The surface at issue is a mixed one. Several strands lay greasy side chains side by side, a few charged and polar groups stand among them, and flexible loops border the patch. It belongs to a bacterial single-stranded DNA-binding protein, one of a family that coats and protects exposed DNA strands. The binder is a 65-residue minibinder built from three helices.

Target sequence: MNLNKAMIIGNVTRDPDSRTTSGGQTVALFSVATNRAWTDPSGAKKEQVEFHSVVAWRKLAEIVSQYVKKGAKIFVEGRLQTRSWDDPSGQKKYRTEIVAENIIMLDRKPAADKVSEEAPAPQEAPAAAEPEINVEDIPF

Starting binder sequence: GSEELERREFNAEMKGRFLAEVVKEYKRLGLDEQARDLYEAYRDYARAHPLQQKYFREFEAVYNQ

Here is the predicted structure of the unmutated complex.
Amino acid sequence: MNLNKAMIIGNVTRDPDSRTTSGGQTVALFSVATNRAWTDPSGAKKEQVEFHSVVAWRKLAEIVSQYVKKGAKIFVEGRLQTRSWDDPSGQKKYRTEIVAENIIMLDRKPAADKVSEEAPAPQEAPAAAEPEINVEDIPF
Amino acid sequence: GSEELERREFNAEMKGRFLAEVVKEYKRLGLDEQARDLYEAYRDYARAHPLQQKYFREFEAVYNQ
Repeated sequence: MNLNKAMIIGNVTRDPDSRTTSGGQTVALFSVATNRAWTDPSGAKKEQVEFHSVVAWRKLAEIVSQYVKKGAKIFVEGRLQTRSWDDPSGQKKYRTEIVAENIIMLDRKPAADKVSEEAPAPQEAPAAAEPEINVEDIPF
Repeated sequence: GSEELERREFNAEMKGRFLAEVVKEYKRLGLDEQARDLYEAYRDYARAHPLQQKYFREFEAVYNQ
């Protein structure tokens, strides 16, 4: 048996982008931020944020469009799919996405005052670059 | 077929194990509100998904420790 399974819990970084394909299927696209924090051997606190592209189809896309908003805390379960293309300069680009199979909303109560500071500050800024660029502390 | 059933059961088990580790960590860190939110969300999900009920009960035992 082969297995392709991804499970994450994190915060949605912006409202999902929902659309209908030319074939008439509903799709929703969104990004989830997961944070990792640790103390290195020198006692310094470190933090790393990872952004995950998530794609939902059909009925799950409708649920996402209706209930998932920026800042929502959710569990996502699905499969990994990597797509590639050539950009206008001819350079090959890749994107690994989680094709969602199940989603569970984890903050069902009205967000009281979102003190916005929850802790991790996931940035959807120009972070096309990976936050793990300098991995001197991570052995291979 | 039977391969699909095995995959669905395995996915249900993996989800339950994953959430149990998460709730254990929330409790270790004193994040009681987050643990309760996770418990309630997973409970409601399991009510709607029979394959999940066994694994939710295992999760619930961790939550109540």

On the target, M7, I8, I9, F75, I104 and M105 supply most of the nonpolar strand surface, with K73, E77 and N102 as its polar members. The loops add M1, N2, L3, K5, L106 and R108. Structures and outcomes here are all computed: nothing was measured in a laboratory, and each effect was called from the score that a structure prediction model gave the interface.

## Trial 1: E9M/N11M/D37E/A61R

Four substitutions were made together in the starting sequence. E9M and N11M replaced polar residues of helix 1 with methionine, D37E lengthened an acid in helix 2, and A61R put a large positive side chain on helix 3. The starting binder had no reliably predicted placement on the target, so the old contacts could not be read.

Predicted binding was reduced, and the starting sequence remained the parent sequence. The new version had no dependable placement either, so the contacts offer no explanation, and the four effects cannot be separated.

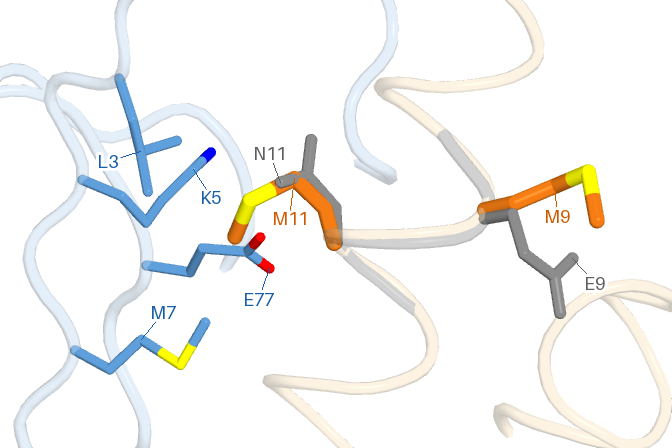
Close-up of N11M and E9M, with the old binder laid onto the new pose: old side chains gray, new ones orange, and target residues L3, K5, M7 and E77 blue. These views use one predicted model apiece and draw its polar contacts as dashes; the text follows the consensus of the predictions, so the two can differ.

## Trial 2: F10L

This substitution exchanged one nonpolar side chain for a smaller one near the start of helix 1. What F10 had touched was unknown, for the same lack of a trustworthy pose.

The change was predicted to improve binding, and F10L was carried forward. The model now placed the binder with confidence, and L10 lay against the target's L3. A compact, branched side chain may suit this loop leucine better than a bulky ring, though without a clear earlier pose that is only an inference.

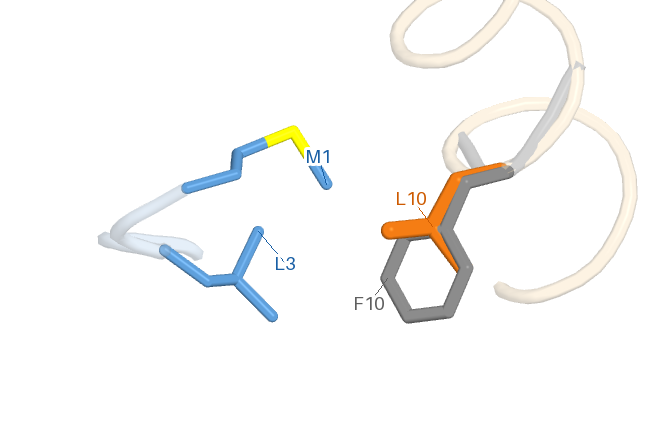
Close-up of F10L, with the old binder laid onto the new pose and target residues M1 and L3 shown.

## Trial 3: R7E

R7, one helical turn before L10, rested against the target's M1. The substitution replaced its long, positively charged side chain with a shorter, negatively charged one.

The variant was predicted to bind more weakly, and R7 stayed. No reliable pose was left from which to read new contacts. Glutamate probably offers less nonpolar length to cover M1, and the reversed charge may also have mattered.

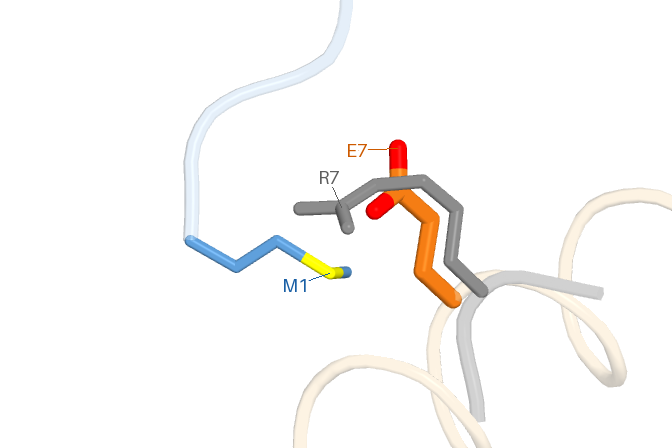
Close-up of R7E, with target residue M1 shown.

## Trial 4: K15Y/F18L

Two neighbors in the middle of helix 1 changed together. K15 lay along the target's F75 and formed a salt bridge with E77. F18 was buried among M7, I8, I9 and F75.

The pair was predicted to be highly damaging, and the parent sequence was kept. The model lost its confident placement. Tyrosine has no positive charge to pair with E77, and leucine fills less space than phenylalanine; either loss could have contributed, and the trial does not say which weighed more.

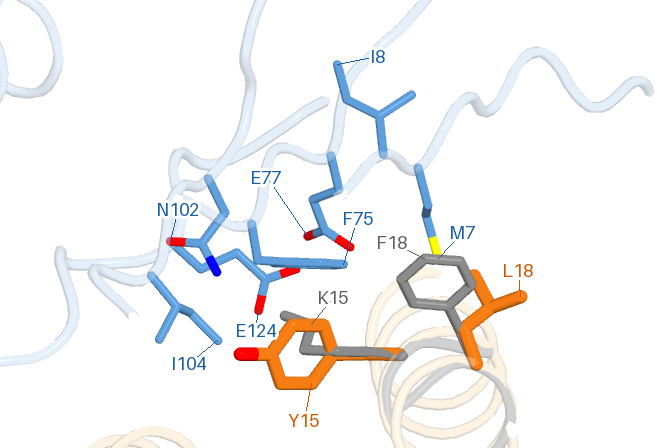
Close-up of F18L and K15Y, with the variant laid onto the earlier design's pose and target residues M7, I8, F75, E77, N102, I104 and E124 shown.

## Trial 5: Y26A

Y26, near the end of helix 1, made a hydrogen bond to the target's K73. Alanine cut the side chain back to a single methyl group.

Predicted binding was greatly reduced, so Y26 remained. The variant had no trustworthy pose. Alanine can neither make that hydrogen bond nor fill the space of the aromatic ring, which probably accounts for much of the loss.

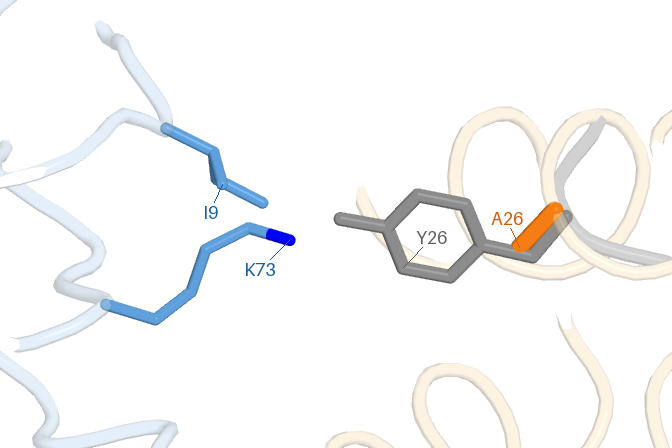
Close-up of Y26A, with the variant laid onto the earlier design's pose and target residues I9 and K73 shown.

## Trial 6: E33Y

E33 sits at the start of helix 2, where it formed a salt bridge with the target's K109. The substitution brought in a large, neutral aromatic residue.

This was predicted to impair binding, and the parent sequence stood. The placement became uncertain, so no replacement contacts could be read. Loss of the charge pairing with K109 is a likely factor.

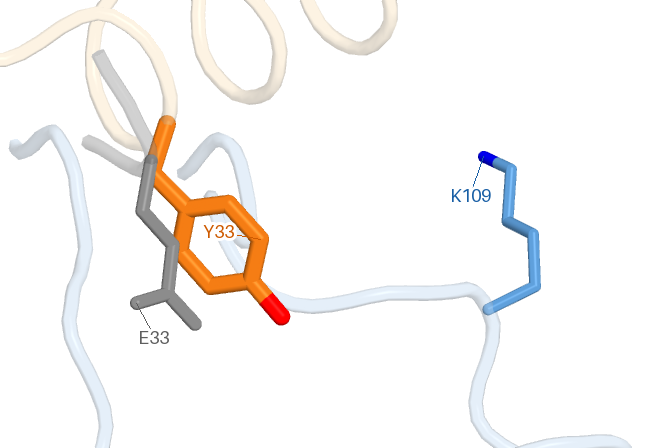
Close-up of E33Y, with target residue K109 shown.

## Trial 7: N11T

At position 11, beside L10 on helix 1, asparagine made a hydrogen bond to the target's K5. Threonine is of similar size but carries a methyl group in place of the amide.

The substitution was predicted to strengthen binding, and N11T joined the parent sequence. T11 packed against both K5 and E77. Its methyl group may rest more favorably on the nonpolar parts of those long side chains than the amide did.

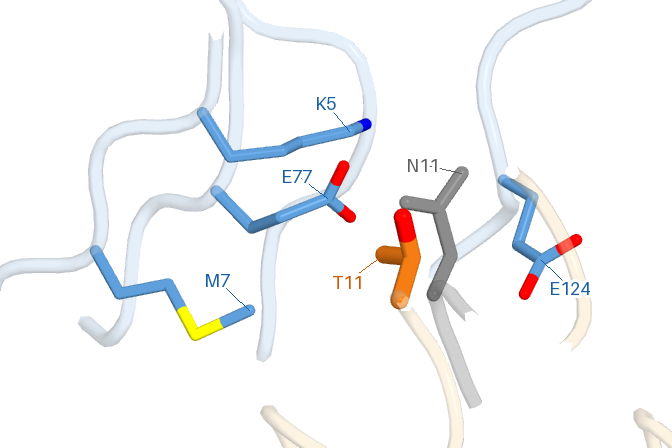
Close-up of N11T, with target residues K5, M7, E77 and E124 shown.

## Trial 8: Y45E

Y45, toward the end of helix 2, combined two roles: it hydrogen-bonded to N102 and lay against N102, I104 and P122 of the target. Glutamate replaced the ring with a flexible, charged chain.

The variant was predicted to bind far more weakly, and Y45 was retained. No confident pose survived. A negative charge is a poor substitute for an aromatic surface beside isoleucine and proline, which probably explains the drop.

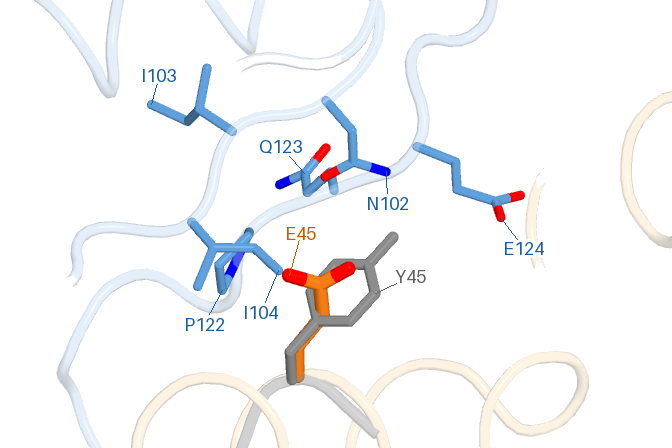
Close-up of Y45E, with the variant laid onto the earlier design's pose and target residues N102, I103, I104, P122, Q123 and E124 shown.

## Trial 9: A41L

A41, one turn before Y45 on helix 2, packed its small methyl group against the target's L106. Leucine kept the nonpolar character but added bulk.

The substitution was predicted to be severely damaging, and alanine stayed in place. The pose was no longer dependable. Since polarity hardly changed, crowding is the likelier cause: the helix may sit too near L106 for a larger side chain.

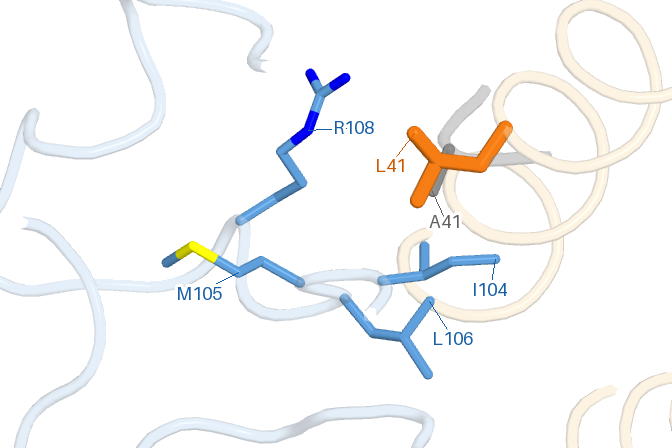
Close-up of A41L, with target residues I104, M105, L106 and R108 shown.

## Trial 10: E3M/F18Y

Near the start of helix 1, E3 made only slight contact with the target's M1 and N2. F18, deeper in the interface, packed on M7, I9 and F75. E3M added a nonpolar side chain, while F18Y added a hydroxyl group to the ring.

Together they were predicted to weaken binding, and neither was adopted. M3 did settle on M1, and Y18 kept all three of its neighbors. Elsewhere, however, the binder's M14 lost its packing on M7, and Q34 lost its hydrogen bond to K73. The added hydroxyl may be unwelcome in a greasy pocket, but the pairing leaves this unproven.

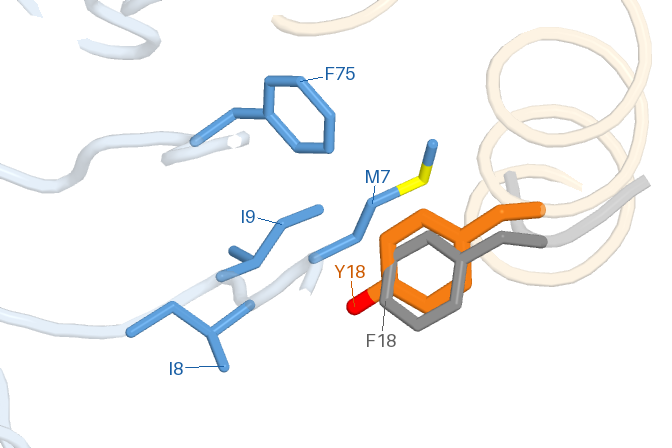
Close-up of F18Y, with target residues M7, I8, I9 and F75 shown.

## Trial 11: A41Y

The small alanine that touched L106 was again the site of change, this time to tyrosine, which is both large and aromatic.

Predicted binding fell by a wide margin, and A41 was kept. As with leucine, the model offered no confident placement. Two bulky residues of different character shared the same fate, which fits the idea that space is limited here.

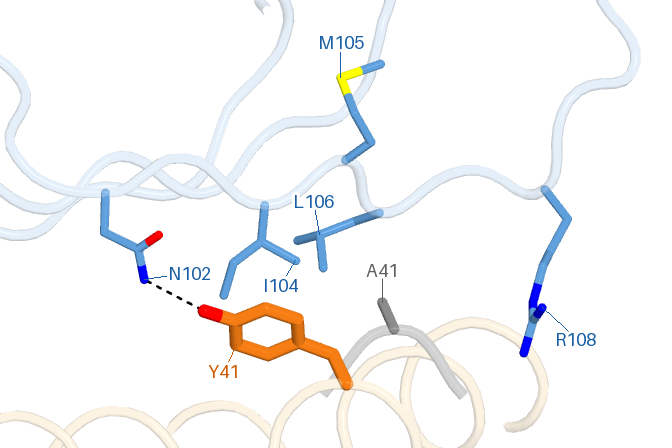
Close-up of A41Y, with target residues N102, I104, M105, L106 and R108 shown.

## Trial 12: Y26F

Y26 still held its hydrogen bond to the target's K73. Phenylalanine retains the ring and removes only the hydroxyl group, making this a narrower test than alanine.

Even so, the substitution was predicted to be strongly damaging, and tyrosine remained. The pose lost its reliability. The ring alone was evidently not enough in the model, so the hydroxyl, and probably its bond to K73, appears important.

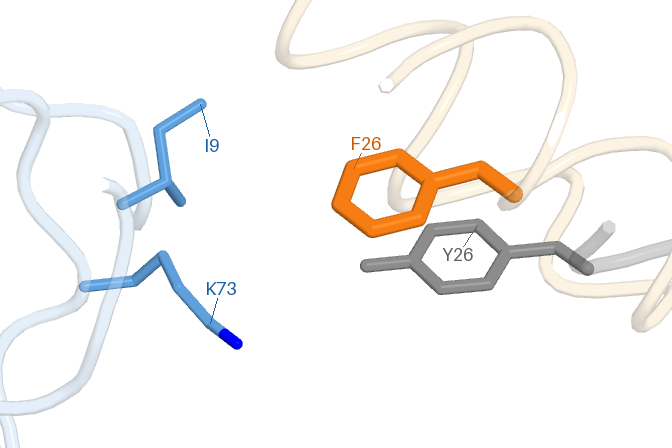
Close-up of Y26F, with target residues I9 and K73 shown.

## Trial 13: F18Y/L19E/Y26S/Q34L

Four interface positions changed at once. F18 packed on M7, I9 and F75, and L19 also lay on F75. Y26 and, from helix 2, Q34 each hydrogen-bonded to K73.

The combination was predicted to impair binding severely, and the parent sequence was unchanged. No trustworthy pose remained. L19E set a charge beside a nonpolar ring, a probable liability, but the individual shares cannot be told apart.

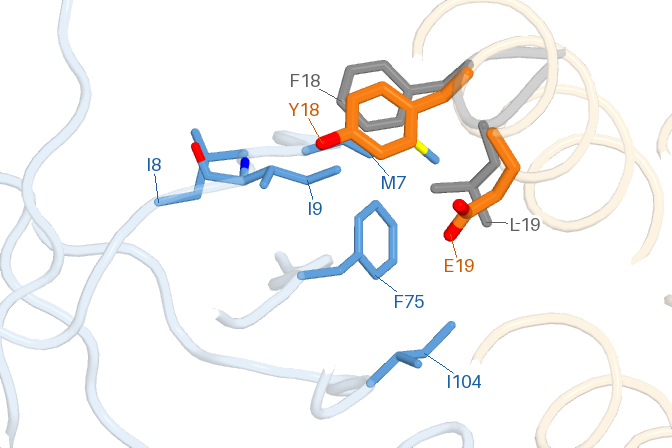
Close-up of F18Y and L19E, with the variant laid onto the earlier design's pose and target residues M7, I8, I9, F75 and I104 shown.

## Trial 14: K15R/E33D/Q34H/D37N

K15 packed on M7 and F75 and paired with E77. On helix 2, E33 now had no steady contact with the target, Q34 hydrogen-bonded to K73, and D37 lay against R108. K15R kept the positive charge, E33D kept the negative one, Q34H introduced an aromatic ring, and D37N removed a charge.

The set was predicted to be advantageous, and all four substitutions were carried forward. R15 held F75 and the salt bridge with E77 but gave up M7. H34 made only faint contact with K73, N37 still packed on R108, and D33 touched nothing steadily. These contacts do not account for the gain, which belongs to the group.

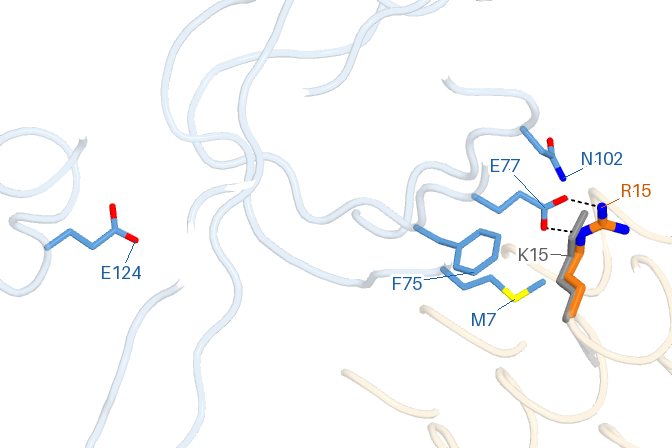
Close-up of K15R, with target residues M7, F75, E77, N102 and E124 shown.

## Trial 15: V22A/H49R

V22, on helix 1 between F18 and Y26, packed on the target's I9. H49, in the loop after helix 2, had no steady contact. V22A trimmed the first, and H49R gave the second a firm positive charge.

The pair was predicted to bind much more tightly, and both substitutions entered the parent sequence. Yet A22 only grazed I9, and R49 still reached nothing steadily. The gains lay elsewhere, with E3 now packing on M1 and H34 on K73. A smaller residue at 22 may let the helix settle more closely, but the contacts do not prove it.

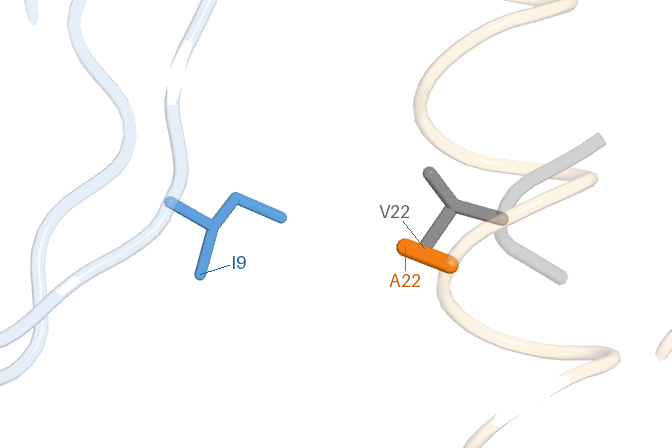
Close-up of V22A, with target residue I9 shown.

## Trial 16: D44N

D44, late in helix 2, formed a salt bridge with the target's R108. Asparagine has nearly the same shape but no charge.

Predicted binding was essentially unchanged, and the parent sequence kept D44. N44 made no steady contact, so the salt bridge was lost at no visible cost. It seems to have contributed little to the prediction, possibly because it lies at the edge of the interface.

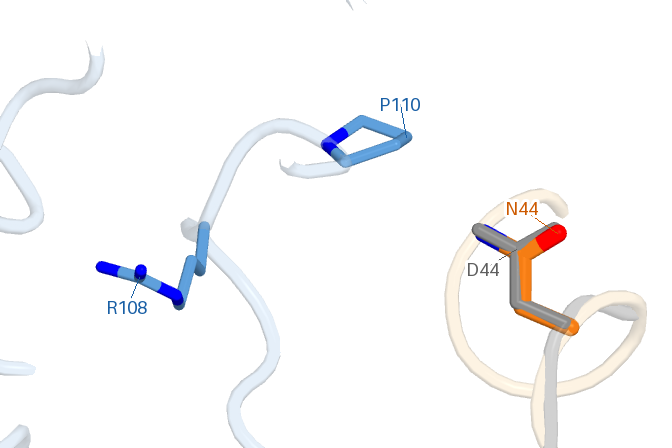
Close-up of D44N, with target residues R108 and P110 shown.

## Trial 17: R15K/D33E

These two substitutions restored earlier residues. R15 packed on F75 and paired with E77, while D33 had no steady contact.

Together they were predicted to weaken binding, and R15 and D33 were retained. K15 actually gained neighbors, packing on M7 and F75 and pairing with both E77 and E124. Against that, Y26 lost its hydrogen bond to K73, and H34 no longer packed there. The loss around K73 may outweigh the local gain, though the two substitutions remain unseparated.

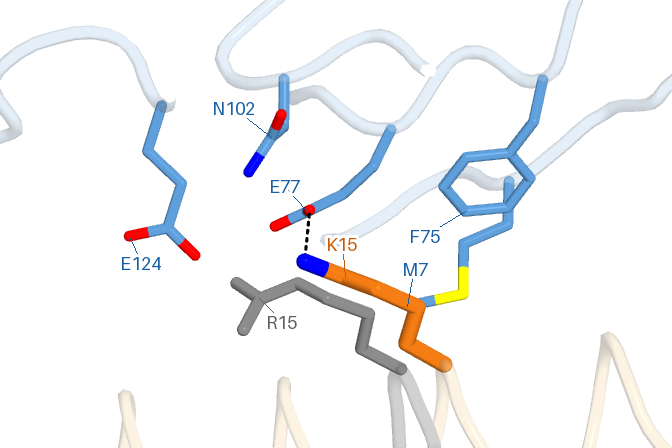
Close-up of R15K, with target residues M7, F75, E77, N102 and E124 shown.

## Trial 18: Y26F

The removal of the hydroxyl was repeated in the newer parent sequence, where Y26 both hydrogen-bonded to K73 and packed on it.

Again the change was predicted to be strongly damaging, and Y26 stayed. This time a pose could be read, and the binder had shifted. F26 turned to I9 and L106, A41 moved from L106 to I104, and N37 gained a hydrogen bond to the backbone of L106. In exchange, R15 left F75 and came close to the like-charged K5, while Y45 lost its bond to N102. Without the hydroxyl, the ring probably favored greasy neighbors over K73.

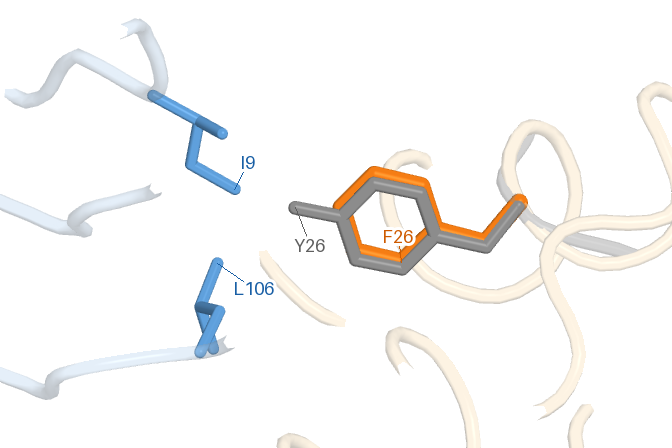
Close-up of Y26F, with the old binder laid onto the new pose and target residues I9 and L106 shown.

## The best design

The best predicted design was the parent sequence reached in trial 15. It carries F10L, N11T, K15R, E33D, Q34H, D37N, V22A and H49R, and its predicted binding is far better than that of the starting sequence.

Best binder sequence: GSEELERRELTAEMRGRFLAEAVKEYKRLGLDDHARNLYEAYRDYARARPLQQKYFREFEAVYNQ

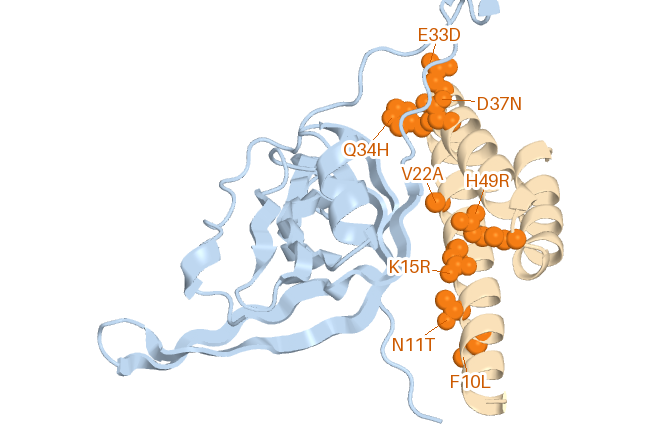
The whole final complex, with the target in pale blue, the binder in pale orange, and the side chains that differ from the start as orange spheres.

## What this target wants from a binder

The predictions favor a nonpolar core on helix 1. F18 fills the patch formed by M7, I8, I9 and F75, with L19 beside it on F75. Every variant that altered F18 did worse, though always alongside another substitution. Near the start of the helix, R7 suits M1, and an acid there was unfavorable.

Y26 is the clearest requirement. Alanine and phenylalanine each failed alone, so both the ring and the hydroxyl that can reach K73 seem to be needed. On helix 2, Y45 should stay aromatic, with a polar group for N102 and a flat face for I104. A41 should stay small beside L106, since leucine and tyrosine were both strongly unfavorable.

Position 15 calls for a positive charge opposite E77. Arginine may be better than lysine, but it was never compared alone. Threonine at 11 and leucine at 10 were each favored on their own. The benefits of H34, N37, A22 and R49 rest on grouped trials and are less certain, while the charge of D44 appears dispensable.

What the predictions advise against is bulk near L106, acidic groups against the nonpolar strands, and any change that costs Y26 its hold on K73.